# Side-chain swaps in an antibody Fv against a Burkholderia metal ABC transporter ATPase

The target sequence, possibly a single domain of the ATPase: MGIWMQIAYFGFAGSTQLEAEASIHLMSLEQFSTHLAGCHLAIEAMDASTRQPRYDVRLDLIMRNGEFRPVPHMTGADPMDALERAFDLAERQLATTAGTGTHENRR

The starting Fv: VH: EVQLQQSGAELVRPGALVKLSCKASGFNLAFYYIHWVKQRPEQGLEWIGRILQVWKNLIYDPKFQGKASITADTSSNTAYLQLSSLTSEDTAVYYCARDFSDLDNYTFKYWGQGTSVTVSS VL: DIQMTQSPASLSVSVGETVTITCRASENIDDELAWYQQKQGKSPQLLVYAADELADGVPSRFSGSGSGTQYSLKINSLQSEDFGNYYCQHVGTYLSLTFGGGTKLEIK

Structure prediction before any mutation:
């Protein structure tokens, strides 16, 4: 059973490149499909006053039991990099919960 | 600078309805959980619920189902707490607080200054 | 439902002493615990997150420790500005958030 994703953009129109990259990163989470149903991905372009926008990426994981698990926000000048970091952290969080069930790797 | 500015004190009669506000500055309110917390003078902190407006994700503690209504308005960057059918047990200070975010493991880093609600006959 | 039992409920101590406040969870909470200080008439202020991480600007005389179901906040060499109320909080990832009952720290 596949994992679904919804994407929302604020302060810019998004791009097909961002959506393609998000889909590639979503595939890295397919190994958790027995517990993970999908995710919500929200991306905001910030700092409109500076002409050098920064991006804020919010990723929320939707579990099949109805729980959702927020991933800490990732920010930066490159939305592709922030997107990658968000999905990397999501994968680590899911692996910790699925593997041990008792210990989280915190930084 | 991240700030949460709450509305002023309320003196209201039993059975009335009150709507408290929490205006965010320095961040987009829709992208963070906004929590509401109740504190009665003789008691500790009670979590009322939270909202994540970007996805309209809204959760209440069961004790506040039917008593509290949490909303947010993205255009004004403001969250609201509405309390209905007020009784003396609703006399408290009400705080808003921002979302667990970043690598801080879901803590309330930012708090509003609180709004005092007094329900008197 | 995860219950948080905080002790002691109140404590009367002198400046310079070391105090420990404890918080017990009804089940393993995997270090998902925060500590807050609240002075009279003020909003709560974050002291510790992730059980043992000190929040920015918090003096090093504060420390958090513990794991599983048992957690502690320690204040070394108590200062006069440290008197007030202290709360632990389970900061779970999904449904509800639970505060401990609080500890009132008073000057002797």
């Amino acid at each position: 059973m596949g994992i679904w994703m919804q994407i929302a953009y604020f302060g810019f129109a998004g791009s097909t490149q961002l959506e393609a990259e998000a889909s590639i990163h979503l595939m890295s989470l397919e190994q958790f499909s027995t517990h993970l149903a999908g995710c919500h991905l929200a991306i905001e372009a910030m700092d409109a006053s500076t002409r050098q926008p920064r991006y804020d990426v919010r990723l929320d994981l939707i579990m099949r039991n109805g729980e959702f698990r927020p991933v800490p926000h990732m920010t930066g000048a490159d939305p592709m990099d922030a997107l990658e970091r968000a999905f990397d952290l999501a994968e680590r969080q899911l692996a910790t919960t699925a593997g041990t069930g008792t210990h989280e790797n915190r930084r | 600078e991240v700030q949460l500015q709450q509305s002023g004190a309320e003196l209201v009669r039993p059975g009335a309805l009150v709507k408290l506000s929490c205006k965010a500055s320095g961040f987009n309110l829709a992208f963070y959980y906004i929590h509401w917390v109740k504190q009665r003078p003789e008691q500790g902190l009670e979590w009322i619920g939270r909202i994540l407006q970007v996805w309209k994700n809204l959760i209440y503690d069961p004790k506040f189902q039917g008593k509290a209504s949490i909303t947010a308005d993205t255009s004004s960057n403001t969250a609201y707490l509405q309390l209905s059918s007020l009784t003396s047990e609703d006399t408290a200070v009400y705080y808003c607080a921002r979302d667990f975010s970043d690598l801080d493991n879901y803590t309330f880093k930012y708090w509003g200054q609180g709004t005092s609600v007094t329900v008197s006959s | 439902d995860i219950q948080m039992t905080q002790s002691p409920a109140s404590l009367s101590v002198s400046v310079g002493e070391t105090v420990t406040i404890t918080c017990r969870a009804s089940e393993n909470i995997d270090d998902e615990l925060a500590w807050y200080q609240q002075k009279q008439g003020k909003s709560p202020q974050l002291l510790v997150y992730a059980a043992d991480e000190l929040a920015d600007g918090v003096p090093s005389r504060f420390s958090g420790s513990g794991s599983g179901t048992q957690y502690s906040l320690k204040i070394n060499s108590l200062q006069s500005e440290d008197f007030g109320n202290y709360y632990c909080q389970h900061v779970g990832t999904y449904l509800s958030l639970t505060f401990g009952g609080g500890t009132k720290l008073e000057i002797k």

The site consists mainly of target strands, where hydrophobic Phe10, Ala42, Phe68 and Pro70 lie among His40 and the charged Glu44, Asp56, Arg58 and Asp60. An adjoining loop supplies His73.

In the starting design, heavy Phe31 and Trp55 spread across these strands, while heavy Tyr33 and Leu52 rest against target Arg58. Binder residues are labelled heavy or light, and numbering is sequential along each chain. All structures and binding outcomes here are computed predictions, not measurements. Each candidate is built from and compared with the current lead, initially the starting design.

## Heavy L52R and L103M

With heavy L52R and L103M, predicted binding is sharply reduced. Heavy Leu52, in CDR-H2, originally lies against target Arg58, whereas heavy Leu103 only grazes target Pro72. The candidate has no reliable modelled placement. Repulsion between two arginines is a plausible cause, although neither swap is tested alone.

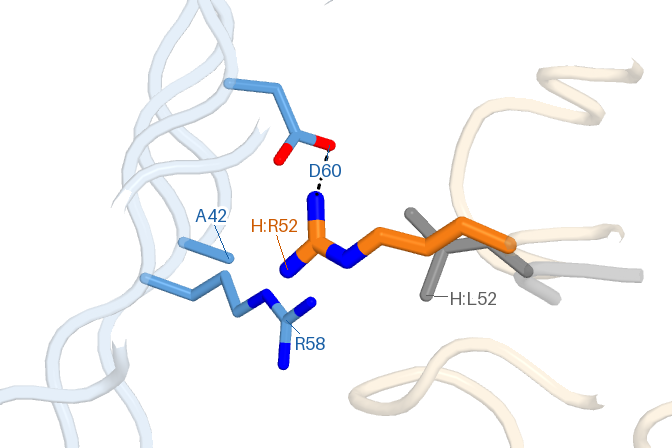
Heavy L52R, with the old side chain gray, the new one orange, and target Ala42, Arg58 and Asp60 blue. Each close-up shows one of several predicted models, with close polar atoms joined by dashes; a bond that most other predictions lack is treated as absent in the text.

## Heavy F31R and light D31T

Pairing heavy F31R with light D31T reduces predicted binding. Heavy Arg31 forms salt bridges with target Glu44 and Asp56 but gives up the ring's packing against Ala42, Ile43, Arg58 and His73. Heavy Asn28 also loses its hydrogen bond to target Glu44, and light position 31 its faint contact with target Arg106. The new charge pairs apparently do not repay these losses.

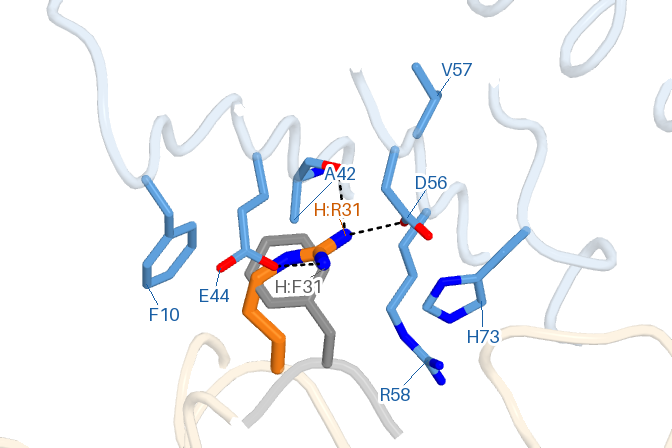
Heavy F31R among target Phe10, Ala42, Glu44 and Asp56.

## Heavy Y32R and N57V

Heavy Y32R and N57V together reduce predicted binding. At heavy position 32, a hydrogen bond to target Asp56 becomes a salt bridge, while heavy Val57 retains contact with target Phe68. However, heavy Phe31 loses its backbone hydrogen bonds to target Arg58 and His73, suggesting that CDR-H1 sits less well.

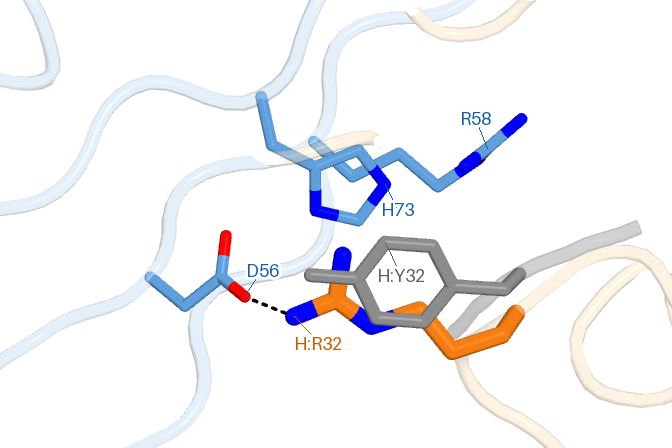
Heavy Y32R beside target Asp56, Arg58 and His73.

## Heavy L52W and N57F

When heavy L52W accompanies heavy N57F, predicted binding is greatly reduced. The original residues touch target Arg58 and Phe68, respectively. Two larger rings may crowd this region, but the complex is too uncertain to show their contacts.

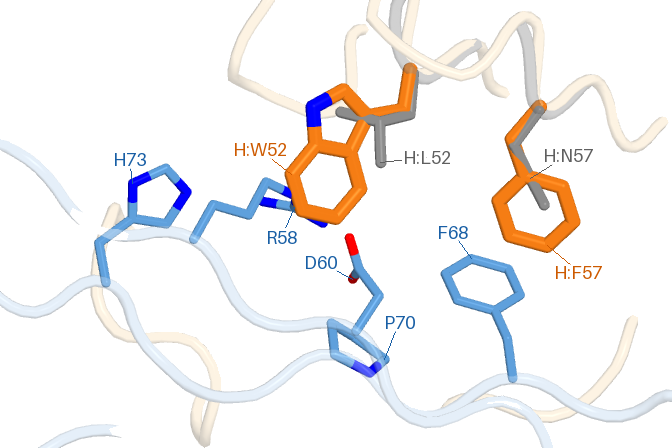
Heavy L52W and N57F, overlaid on the earlier pose, near target Arg58, Asp60 and Phe68.

## Heavy F31Y and Y106R

The candidate carrying heavy F31Y and Y106R has much reduced predicted binding, and no dependable pose. One swap adds a hydroxyl to a closely surrounded ring; the other replaces the ring against target Pro70 with a charged chain. Either could disturb packing.

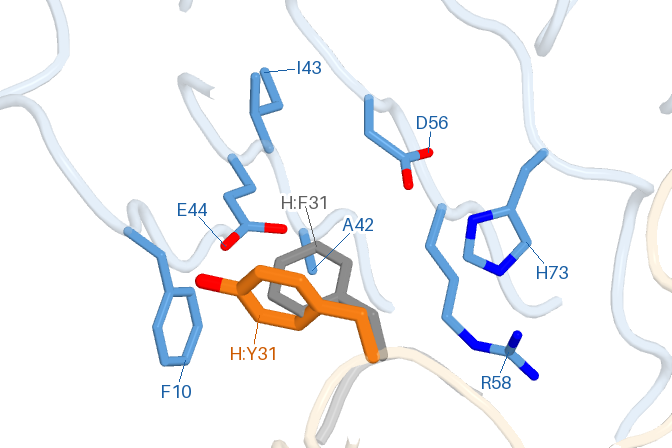
Heavy F31Y, overlaid on the earlier pose, near target Phe10, Ala42 and Glu44.

## Heavy N57H and light Y94P

Heavy N57H with light Y94P improves predicted binding, and this candidate becomes the current lead. Heavy His57 keeps asparagine's contact with target Phe68 and adds a hydrogen bond to His40, plausibly because imidazole offers both a flat face and polar nitrogens. Light Pro94 only brushes target Glu67, against which tyrosine packs. The pose also shifts, so credit cannot be assigned to one swap.

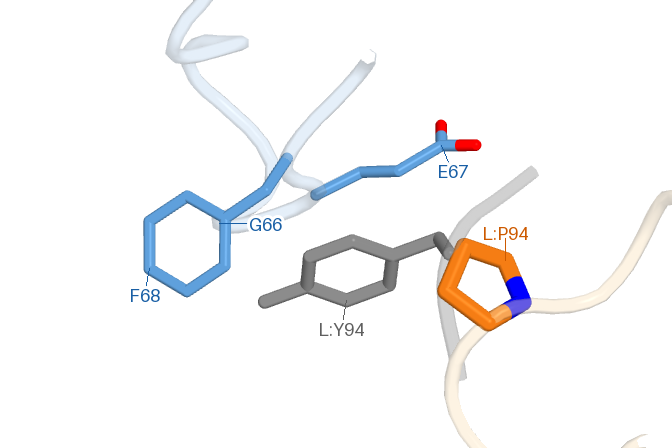
Light Y94P beside target Gly66, Glu67 and Phe68.

## Light D31N and S96P

With light D31N and S96P, predicted binding is improved, and both swaps are kept. Neither new residue holds a steady contact, and light Asp31's faint touch on target Arg106 disappears. Elsewhere, heavy Asn105 gains a hydrogen bond to target Arg58. An indirect effect on loop shape is possible, but the local contacts do not explain the gain.

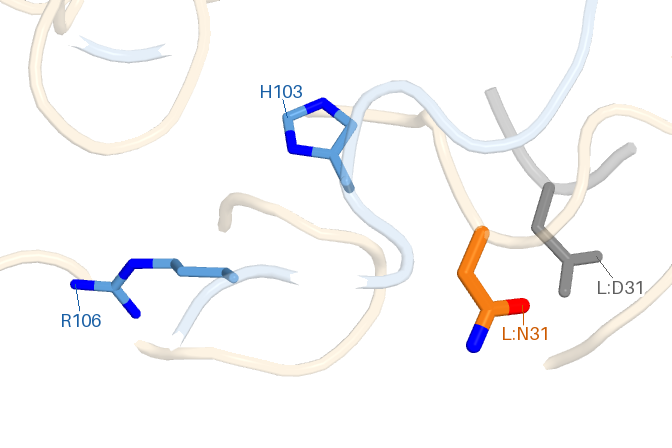
Light D31N with target His103 and Arg106.

## Heavy L103T and Y106F

Combining heavy L103T and Y106F reduces predicted binding. Heavy Thr103 still grazes target Pro72, and heavy Phe106 keeps target Pro70 but loses Thr102. Nearby, heavy Asn105 loses its hold on target Arg58 and Pro70, so the swaps may unsettle CDR-H3.

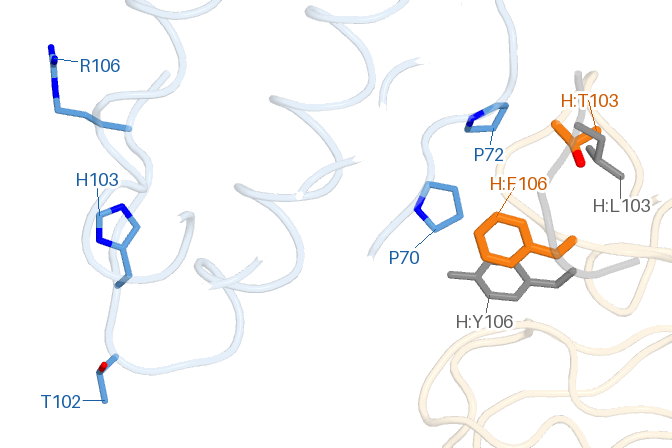
Heavy Y106F and L103T near target Pro70, Pro72 and Thr102.

## Heavy Y32R and N105S

For heavy Y32R plus N105S, predicted binding is reduced. Heavy Arg32 again forms a salt bridge with target Asp56. Heavy Ser105 stays against target Pro70 but lacks asparagine's hydrogen bond to Arg58, perhaps because it is too short.

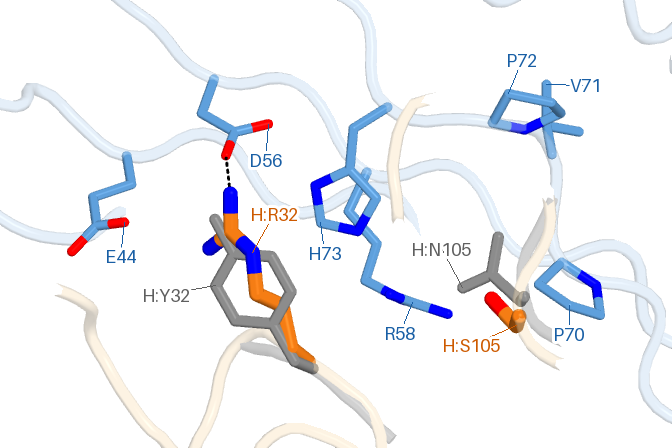
Heavy Y32R and N105S near target Asp56, Arg58, Pro70 and His73.

## Heavy F31R and light E32Y

Heavy F31R and light E32Y leave predicted binding steeply reduced. They replace the broadly packed heavy Phe31 and a glutamate that hydrogen bonds to target Thr102. No trustworthy arrangement emerges, so the new contacts are unknown.

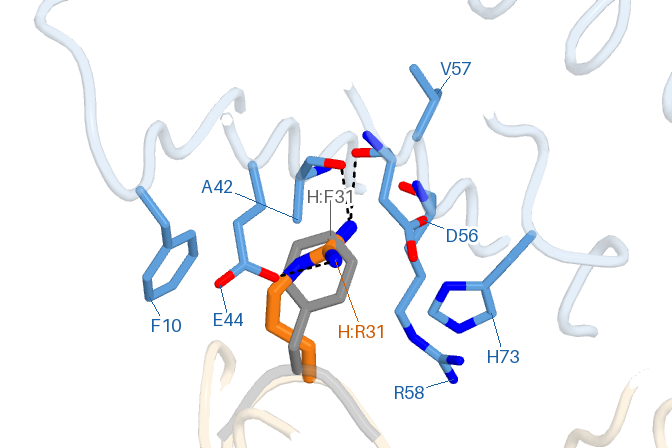
Heavy F31R with target Phe10, Glu44, Asp56 and Arg58.

## Heavy D104A and light T93V

Introducing heavy D104A and light T93V reduces predicted binding. Both positions lose marginal contacts, the first with target Pro72 and the second around Thr102. Although hydrogen bonds appear elsewhere, the one from heavy Asn105 to target Arg58 disappears again, which may matter more.

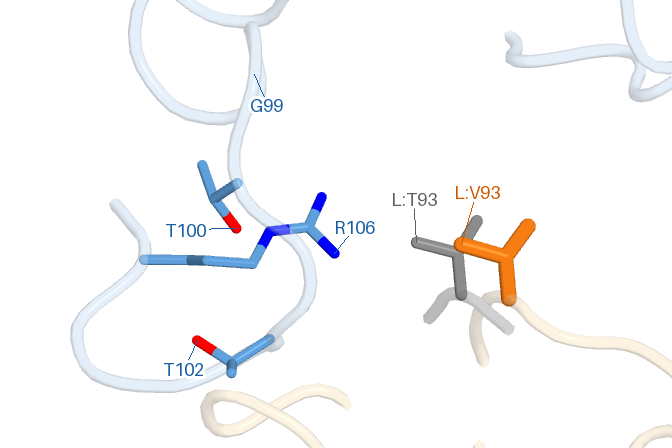
Light T93V near target Gly99, Thr100 and Thr102.

## Heavy L52T and N105Q

After heavy L52T and N105Q, predicted binding is strongly reduced, and the Fv cannot be placed with confidence. Both original residues engage target Arg58. Threonine offers less hydrophobic surface than leucine, and glutamine moves the amide outward, so both interactions may suffer.

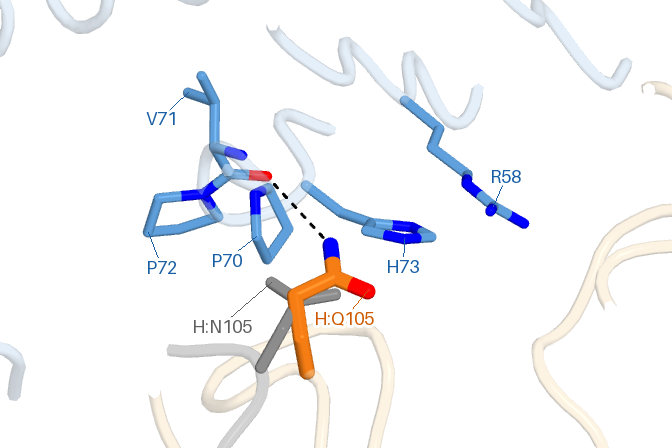
Heavy N105Q beside target Arg58 and Pro70.

## Heavy H57F and light Y49L

Heavy H57F with light Y49L greatly reduces predicted binding. Heavy Phe57 keeps histidine's packing against target His40, Asp60 and Phe68 and adds Ile62, but cannot hydrogen bond to His40. This suggests that polarity matters more here than added packing. Light position 49, in the framework, has no stable target contact either way, though an indirect effect remains possible.

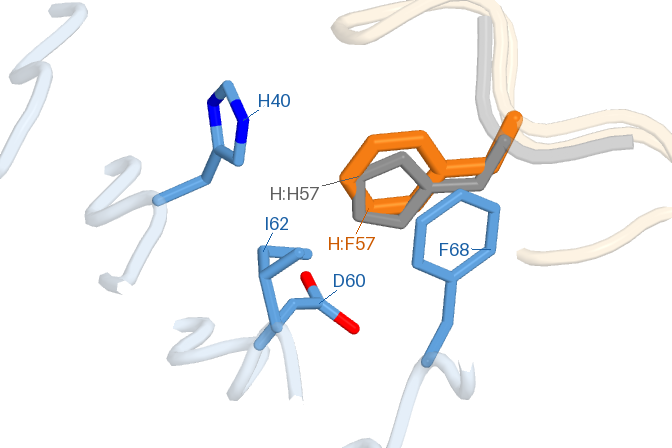
Heavy H57F among target His40, Asp60, Ile62 and Phe68.

## Heavy L58F and Y106N

The heavy L58F and Y106N candidate shows reduced predicted binding. Heavy Asn106 lacks tyrosine's contacts with target Pro70 and Thr102, and heavy Phe58 loses leucine's glancing touch on target Phe68. Lost packing is a likely explanation.

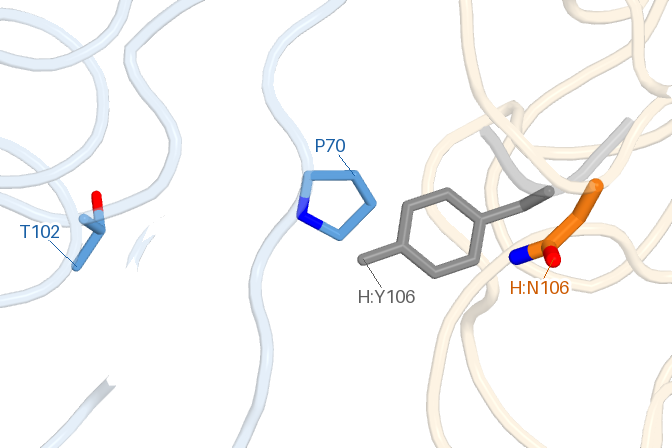
Heavy Y106N with target Pro70 and Thr102.

## Heavy W55Y and T107H

With heavy W55Y and T107H, predicted binding is severely reduced, and the pose is unresolved. In the current lead, heavy Trp55 covers target Gln6, Ile7, Ala8, His40 and Ala42, while heavy Thr107 makes no lasting contact. Tyrosine may be too small to span the strands as the indole does.

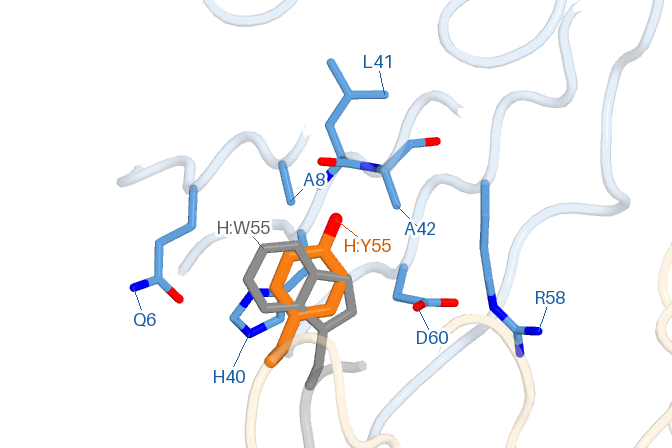
Heavy W55Y near target Gln6, Ala8, His40 and Ala42.

## Heavy F31K and light G92M

Together, heavy F31K and light G92M sharply reduce predicted binding. Like arginine, lysine trades packing for salt bridges to target Glu44 and Asp56. The pose shifts, and heavy Asn28 and Tyr32 lose their hydrogen bonds to those same acids, suggesting competition for partners. Light Met92 loses glycine's slight contact with target Thr102.

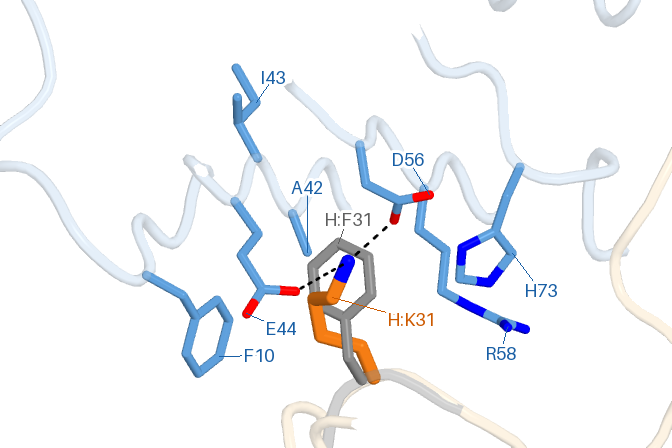
Heavy F31K among target Phe10, Glu44 and Asp56.

## Heavy F31M and D102S

Heavy F31M with D102S improves predicted binding, and both swaps join the current lead. Heavy Met31 packs less widely than phenylalanine, but retains target Phe10, Ala42, Glu44 and Asp56 and makes backbone hydrogen bonds to His73 as well as Arg58. Heavy Ala30 now reaches target Phe10. A flexible, neutral side chain may let the loop settle. Heavy Ser102, like aspartate, only skims target Pro72 and His73, but removing that charge could also contribute.

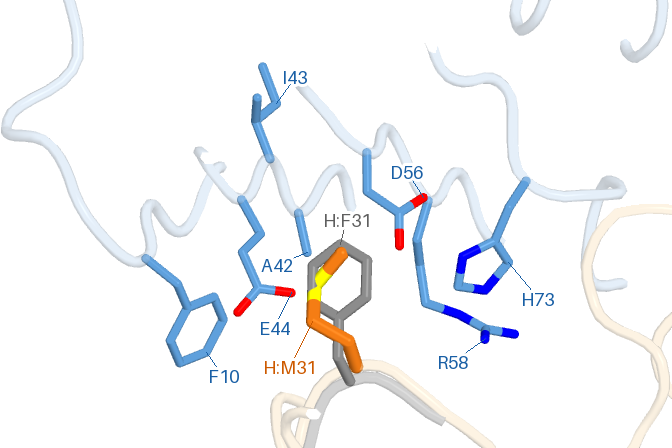
Heavy F31M among target Phe10, Ala42, Glu44, Asp56, Arg58 and His73.

## The design with heavy F31M, N57H and D102S and light D31N, Y94P and S96P

The best design overall: VH: EVQLQQSGAELVRPGALVKLSCKASGFNLAMYYIHWVKQRPEQGLEWIGRILQVWKHLIYDPKFQGKASITADTSSNTAYLQLSSLTSEDTAVYYCARDFSSLDNYTFKYWGQGTSVTVSS VL: DIQMTQSPASLSVSVGETVTITCRASENIDNELAWYQQKQGKSPQLLVYAADELADGVPSRFSGSGSGTQYSLKINSLQSEDFGNYYCQHVGTPLPLTFGGGTKLEIK

Its predicted binding is greatly improved over the start, and its interface is modelled with confidence.

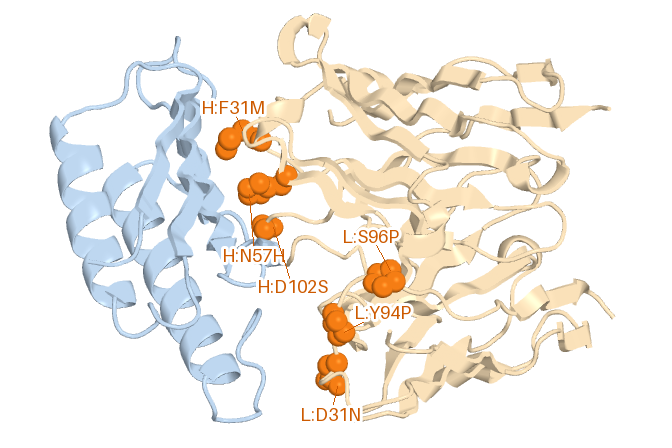
The final complex, with the target pale blue, the binder pale orange and side chains that differ from the start as orange spheres.

## What this target wants from a binder

Because the swaps come in pairs, individual preferences are inferences. The predictions favor a nonpolar side chain, methionine or phenylalanine, at heavy position 31, against target Phe10 and Ala42. The neighbouring target acids, Glu44 and Asp56, suit neutral hydrogen bonds from heavy Asn28 and Tyr32.

In CDR-H2, they favor the broad ring of heavy Trp55 across the strands and a polar ring, heavy His57, beside target His40. Target Arg58 is best served by packing from heavy Leu52 and Tyr33 and a hydrogen bond from heavy Asn105, while heavy Ser101 pairs its backbone with that of target His73. The heavy chain carries the final interface, so any benefit from the light swaps is probably indirect.

The predictions argue against positive charge at heavy positions 31 and 32, even where salt bridges form. They also disfavor replacing heavy Leu52, shrinking heavy Trp55, making heavy position 57 purely hydrophobic, and changing CDR-H3 in ways that remove heavy Tyr106 or break the bond from heavy Asn105 to target Arg58.